# Designing a minibinder against FlgC

The binder covers a largely helical surface of the flagellar basal-body rod protein FlgC from an unclassified Caulobacter. Two stretches of the target chain form this surface, mixing methionines, leucines and alanines with charged side chains.

Target sequence: MSKIGHGDGGGAAIAASALRAQQGRMRVIAENMANANSTGSTPGAEPYRRQIPVFEVKDLGEGQGVEMSRVRPDPSPFPKAYEPGHPAADAAGYVLTPNVNGLAEGLDMKQAMRAYEANLNVLENLDAMEKSTLSLLDKT

Starting binder, 63 residues: MEELIEQAKEEYKKYIKKYSPELSLTIAVIILFKLAFENNVEFTKEEIKEIDEAAEEIVEEFN

All structures and outcomes here come from computer prediction, and no binding has been measured. Each round changes the baseline, the best design so far, and its changes are kept only if they outperform it. Changes always refer to the binder, and target residues are marked as such.

## The central helix and its flanks

Round 1. What does L23Q/F33Y/F37D/K45Q do?

Result: It underperforms badly in silico. F37, on helix 2, lies against target M33, G106, M109, K110 and M113. Aspartate forms a salt bridge with target K110 but leaves M33 and G106. Q23 loses target L19, Y33 keeps its partners, and Q45 stays peripheral. Putting charge on a greasy patch is a likely cost, though the changes are not separated.

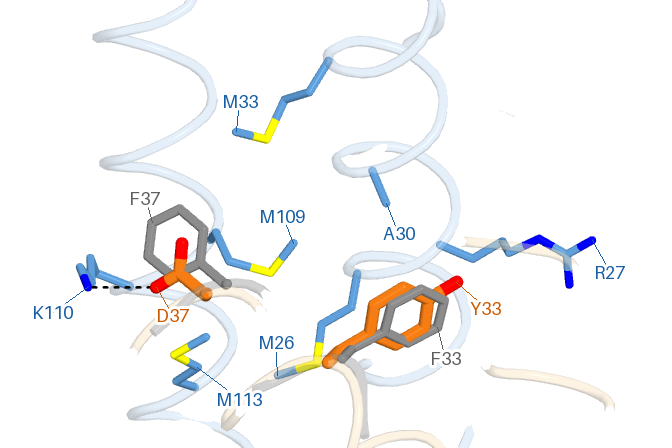
F37D and F33Y near target M26, R27, A30, M33, M109, K110 and M113, with old side chains gray, new ones orange and target residues blue. Only one of the repeated predictions is pictured each time, with dashes for its possible hydrogen bonds; the description keeps to bonds found in a majority of the models.

Round 2. How does I31M fare?

Result: It outperforms the starting design in silico and becomes the baseline. Both side chains only graze target Y116, so local contacts do not explain the gain. Elsewhere, binder I30 reaches target L19, while binder Y19 and K45 gain hydrogen bonds.

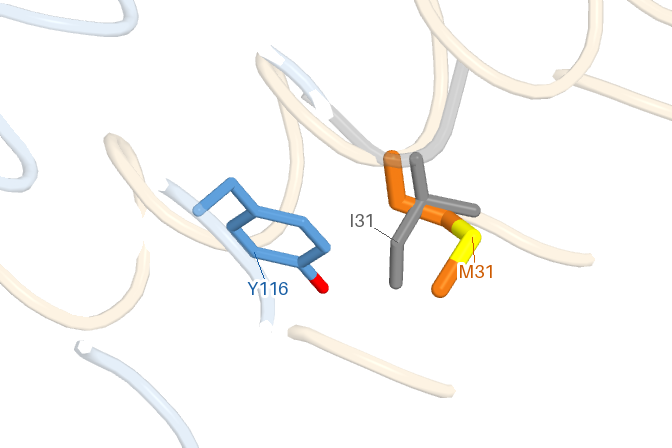
I31M beside target Y116.

Round 3. What happens with F37R?

Result: In silico, it underperforms by a wide margin. Of the patch that phenylalanine covers, arginine retains only target M113. A flexible, positive side chain probably suits these methionines poorly, especially beside target K110.

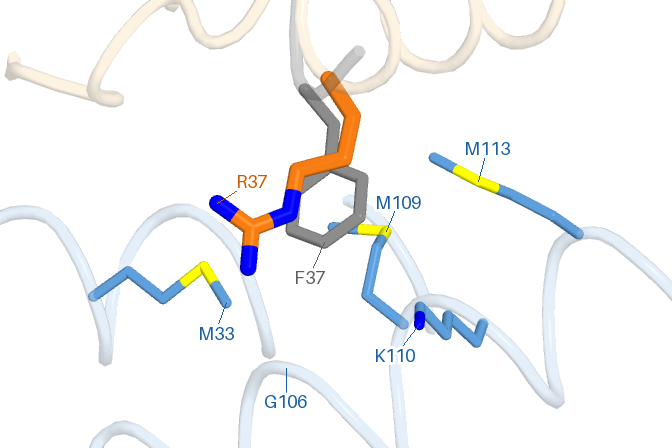
F37R with target M33, G106, M109, K110 and M113.

Round 4. What comes of F33Y/E47V?

Result: The pair outperforms the baseline in silico and is carried forward. Tyrosine rests on target M26, R27 and A30 just as phenylalanine does, and position 47, on helix 3, has no lasting target contact in either form. The contacts single out neither change.

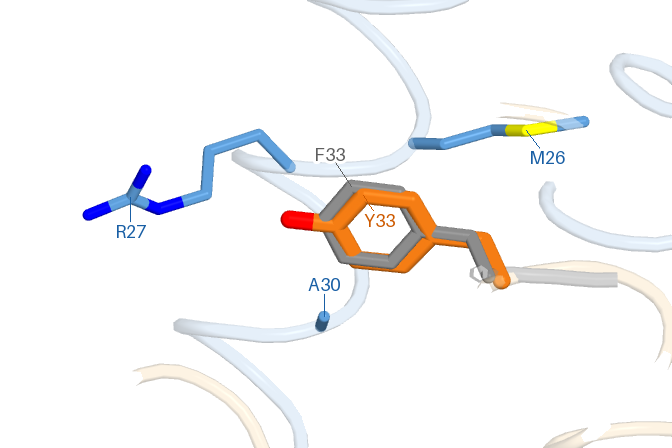
F33Y against target M26, R27 and A30.

## The outer helices and connecting loops

Round 5. How does Y15H/K18M/Y33F/I48F compare?

Result: It heavily underperforms in silico. On helix 1, Y15 lies against target L120 and E124 and hydrogen-bonds to the latter, whereas histidine barely reaches either. M18 gives up lysine's salt bridge to target D127. F33 keeps the same partners, and F48 adds target A34. The losses on helix 1 are a plausible cause.

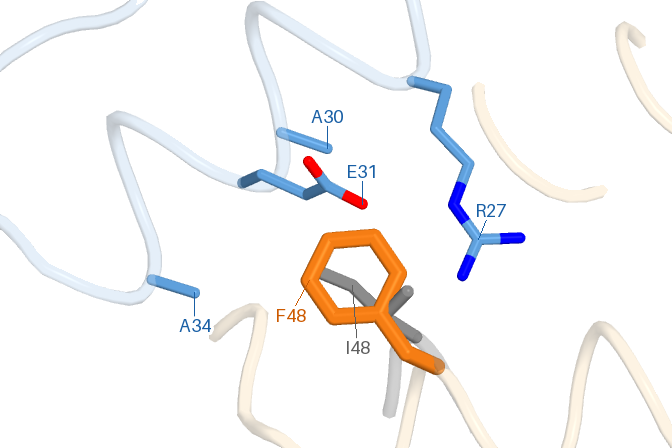
I48F with target R27, A30, E31 and A34.

Round 6. What is the effect of K18M/L23A/F37Y/F43W?

Result: This set underperforms in silico. The salt bridge to target D127 goes again, A23 loses target A16 and L19, and Y37 loses target M33 and G106. In the loop, W43 keeps its nonpolar partners but trades a backbone hydrogen bond with target A34 for packing. Any of these losses could contribute.

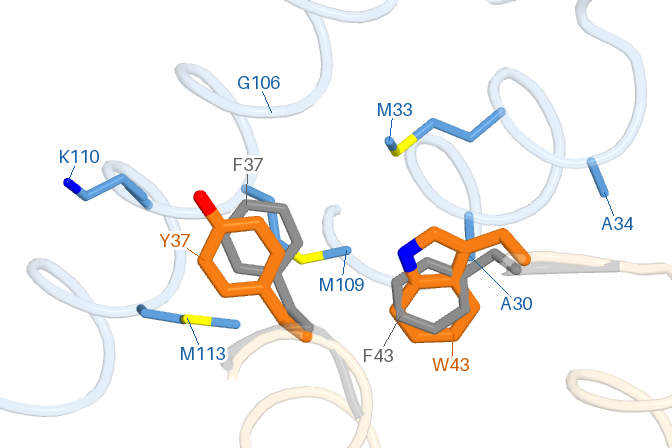
F37Y and F43W among target A30, M33, A34, G106, M109, K110 and M113.

Round 7. Where does Y19I/F37M lead?

Result: The design underperforms sharply in silico. Loop residue Y19 hydrogen-bonds to the backbone of target L123, which isoleucine's side chain cannot do. M37 holds only target M109 and M113, suggesting that a nonpolar chain cannot cover this patch as the phenyl ring does.

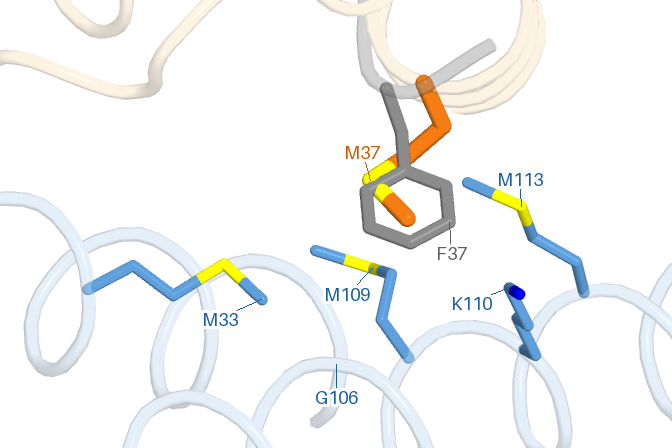
F37M with target M33, G106, M109, K110 and M113.

Round 8. How does I27G/I48K perform?

Result: It underperforms in silico, and by a lot. Glycine removes helix 2's contact with target L120 and may loosen the helix. I48 packs against target R27, A30 and E31; lysine gains a salt bridge to target E31 but brings positive charge close to R27, which may cancel the benefit.

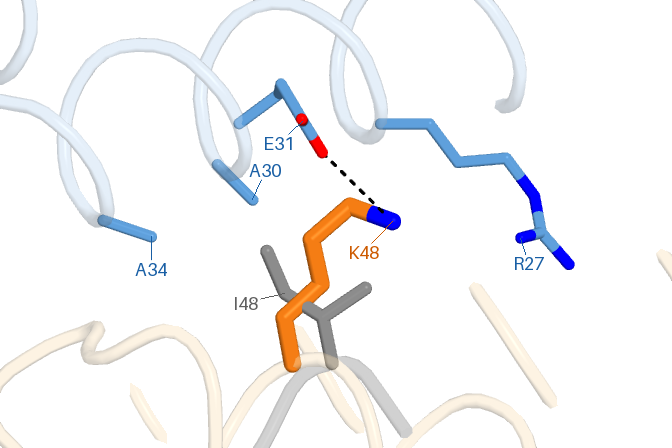
I48K near target R27, A30, E31 and A34.

Round 9. What follows from I30Y/I48R?

Result: In silico, the pair underperforms the baseline. I30 nestles among target L19, Q23, M26 and Y116. Tyrosine leaves target L19 and Q23 for M113 and E117, hydrogen-bonding to the latter, perhaps because its ring fits the original site poorly. R48 retains only target E31.

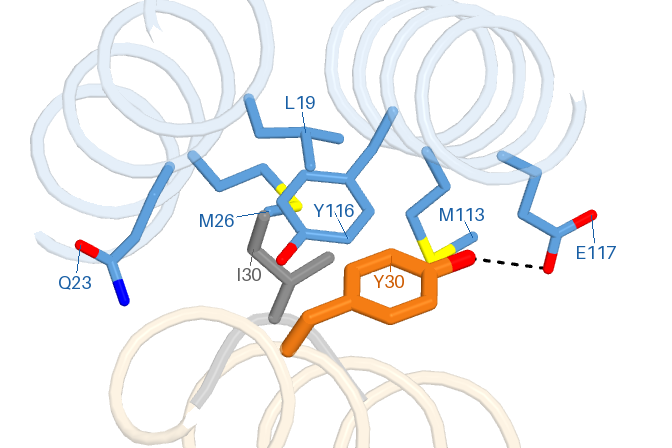
I30Y among target L19, Q23, M26, M113, Y116 and E117.

Round 10. What does Y15W do?

Result: It roughly matches the baseline in silico and is not kept. The larger ring adds target L123 to L120 and E124 but loses the hydrogen bond to E124. Binder K14 and K18 gain salt bridges, while binder Y19 loses its hydrogen bond. Gains and losses appear to balance.

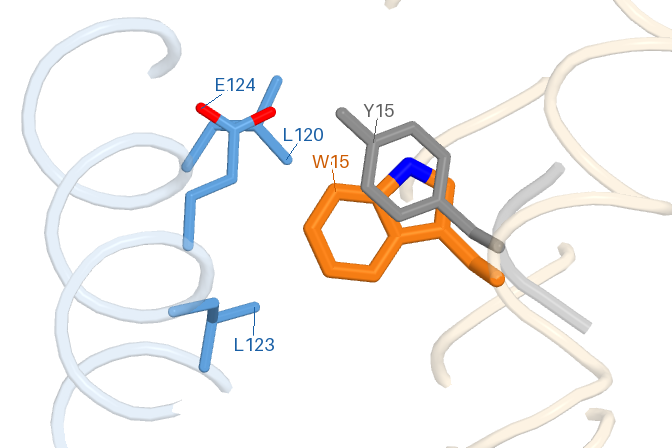
Y15W against target L120, L123 and E124.

Round 11. How does T44Y fare?

Result: This single change underperforms severely in silico. Either loop residue just brushes target A34, and the distant salt bridge between binder K18 and target D127 disappears. Local contacts leave the drop unexplained. Threonine may help shape the loop or the start of helix 3.

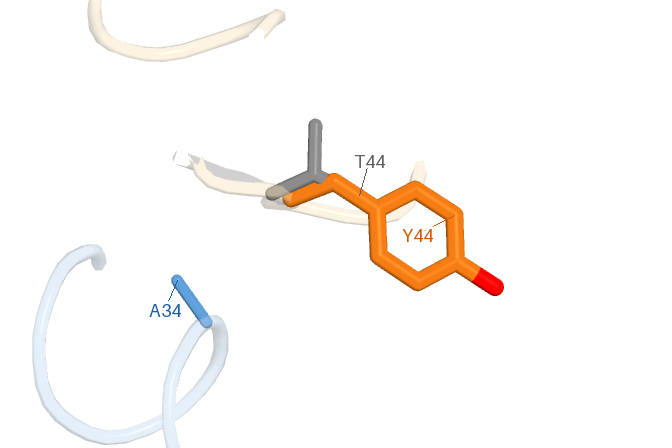
T44Y beside target A34.

## The face toward target Y116 and its surroundings

Round 12. What happens with Y15W/I30M/M31K/A36V?

Result: The combination outperforms in silico and becomes the baseline. W15 again adds target L123, and M30 adds target Q22 to isoleucine's partners. K31 only skims target Y116, and V36 has no steady target contact. Binder K14 and K18 gain salt bridges to target E124 and E130. Since Y15W alone is neutral, the gain presumably needs at least one of the other changes.

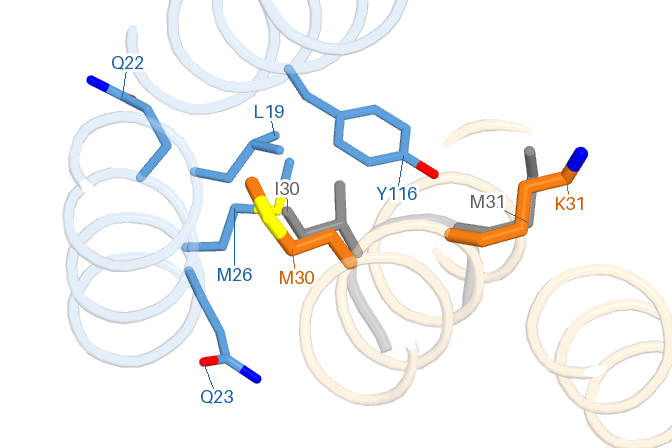
I30M and M31K near target L19, Q22, Q23, M26 and Y116.

Round 13. What is the effect of K31D?

Result: Aspartate underperforms lysine in silico. Both barely reach target Y116, but binder W15 loses target L123 and helix 1's salt bridges rearrange. Negative charge may be unwelcome near target E117, although no direct contact shows this.

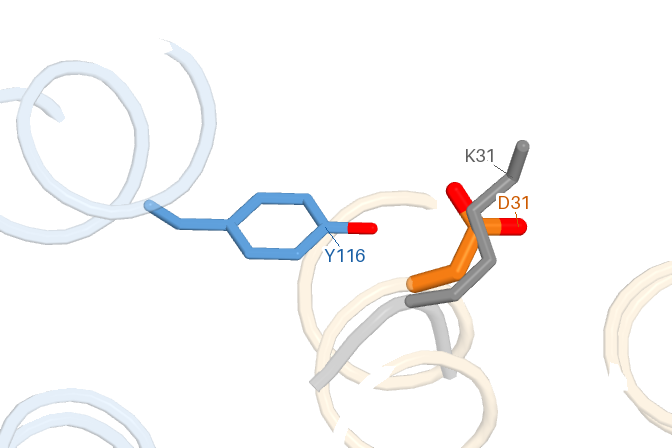
K31D beside target Y116.

Round 14. How does K18A/F37I/E38I/F43N compare?

Result: It underperforms drastically in silico. A18 loses the salt bridges to target D127 and E130, I37 keeps only target M109 and M113, and I38 leaves target M113. Small, polar N43 gives up phenylalanine's packing on target A30, M33 and M109. Removing both rings probably leaves the methionine patch poorly covered, but the blame cannot be divided.

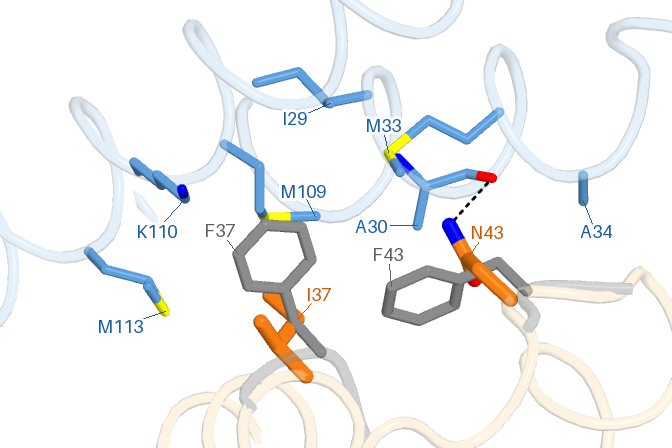
F37I and F43N near target I29, A30, M33, A34, M109, K110 and M113.

Round 15. What comes of W15Y/V29L?

Result: The pair underperforms in silico. Tyrosine regains its hydrogen bond to target E124 but loses L123, and binder K18 loses its salt bridges. Position 29 only grazes target Q23 either way. Tryptophan may suit this baseline better, or leucine may be the problem.

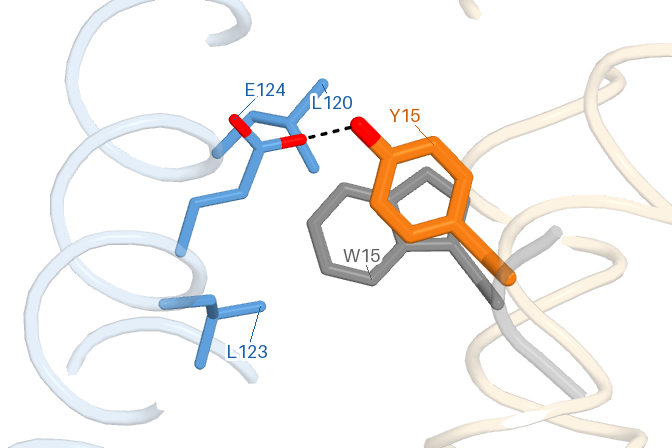
W15Y with target L120, L123 and E124.

Round 16. What does Y33K/E38V do?

Result: In silico, this design underperforms. Lysine keeps target M26 but loses the ring's packing on R27 and A30, and its charge sits near target R27. V38 still meets target M113, which makes position 33 the likelier source of the cost.

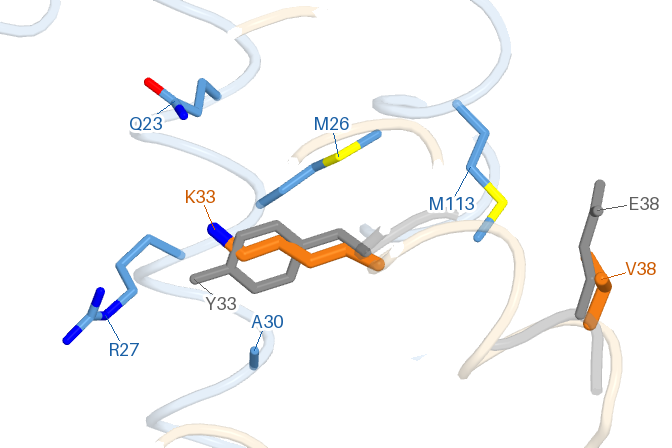
Y33K and E38V near target Q23, M26, R27, A30 and M113.

Round 17. How does K31Q/I48V perform?

Result: It underperforms the baseline in silico. Q31 gains a hydrogen bond to target Y116, but the shorter V48 keeps only target A30, losing R27 and E31. The reduced reach may outweigh the new bond.

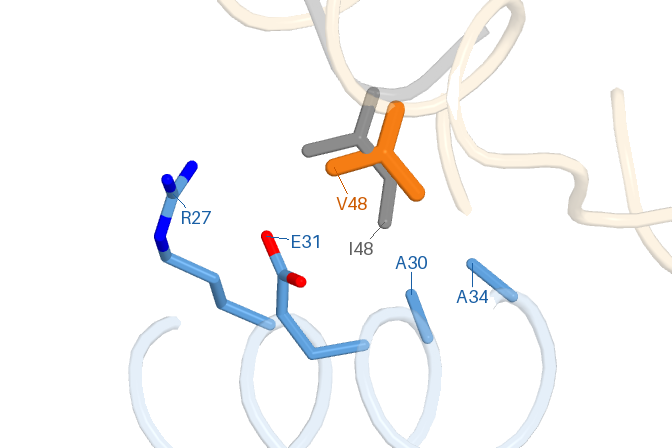
I48V near target R27, A30, E31 and A34.

Round 18. What follows from M30L?

Result: The two designs are about level in silico, so methionine stays. Leucine contacts the same target residues, L19, Q22, Q23, M26 and Y116, suggesting that either aliphatic side chain can fill the site.

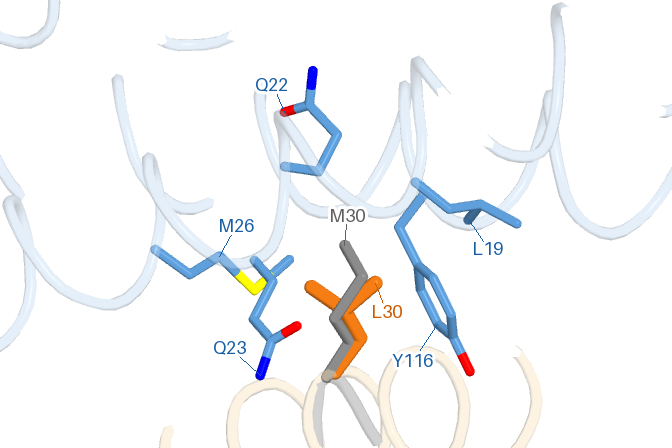
M30L among target L19, Q22, Q23, M26 and Y116.

Round 19. What happens with E11D?

Result: The shorter acid underperforms in silico. On helix 1, E11 lightly touches target Y116 and L120, while aspartate brushes only Y116. Binder K14 and K18 lose salt bridges to target E124 and E130, and binder W15 loses target L123. Aspartate, less at home in helices, may unsettle this stretch.

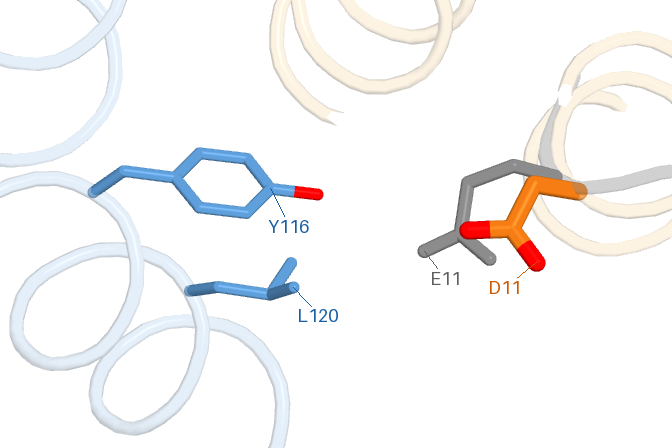
E11D near target Y116 and L120.

## The whole interface

The best design comes from round 12 and carries Y15W/I30M/I31K/F33Y/A36V/E47V relative to the start. It far outperforms the starting design in silico, and its interface is predicted with confidence.

Final sequence: MEELIEQAKEEYKKWIKKYSPELSLTIAVMKLYKLVFENNVEFTKEVIKEIDEAAEEIVEEFN

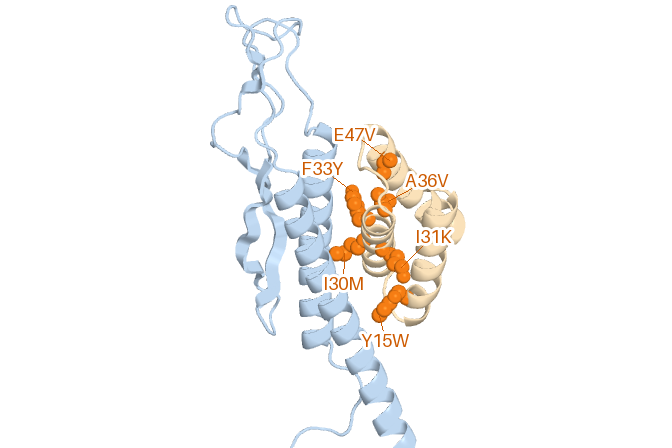
The final complex, with the target pale blue, the binder pale orange and side chains that differ from the start as orange spheres.

The predictions favor phenylalanine at binder position 37, over target M33, M109 and M113, with F43 alongside. Every design replacing F37 underperforms, though only arginine is tested alone. They also favor methionine or leucine at 30, an aromatic ring at 33 over target M26, R27 and A30, and isoleucines at 27 and 48. Binder K34 and D52 pair with target E117 and R27, but neither is varied.

On helix 1, the predictions favor a large aromatic at 15, tryptophan in the best design, against target L120, L123 and E124. Beside it, binder K14 and K18 meet acidic target E124, D127 and E130, and binder Y19 rests on target L123.

They disfavor charge at 37, positive side chains at 33 or 48 near target R27, aspartate at 11 or 31, and tyrosine at 44. Those peripheral positions suggest that even a residue hardly touching the target can matter to predicted binding.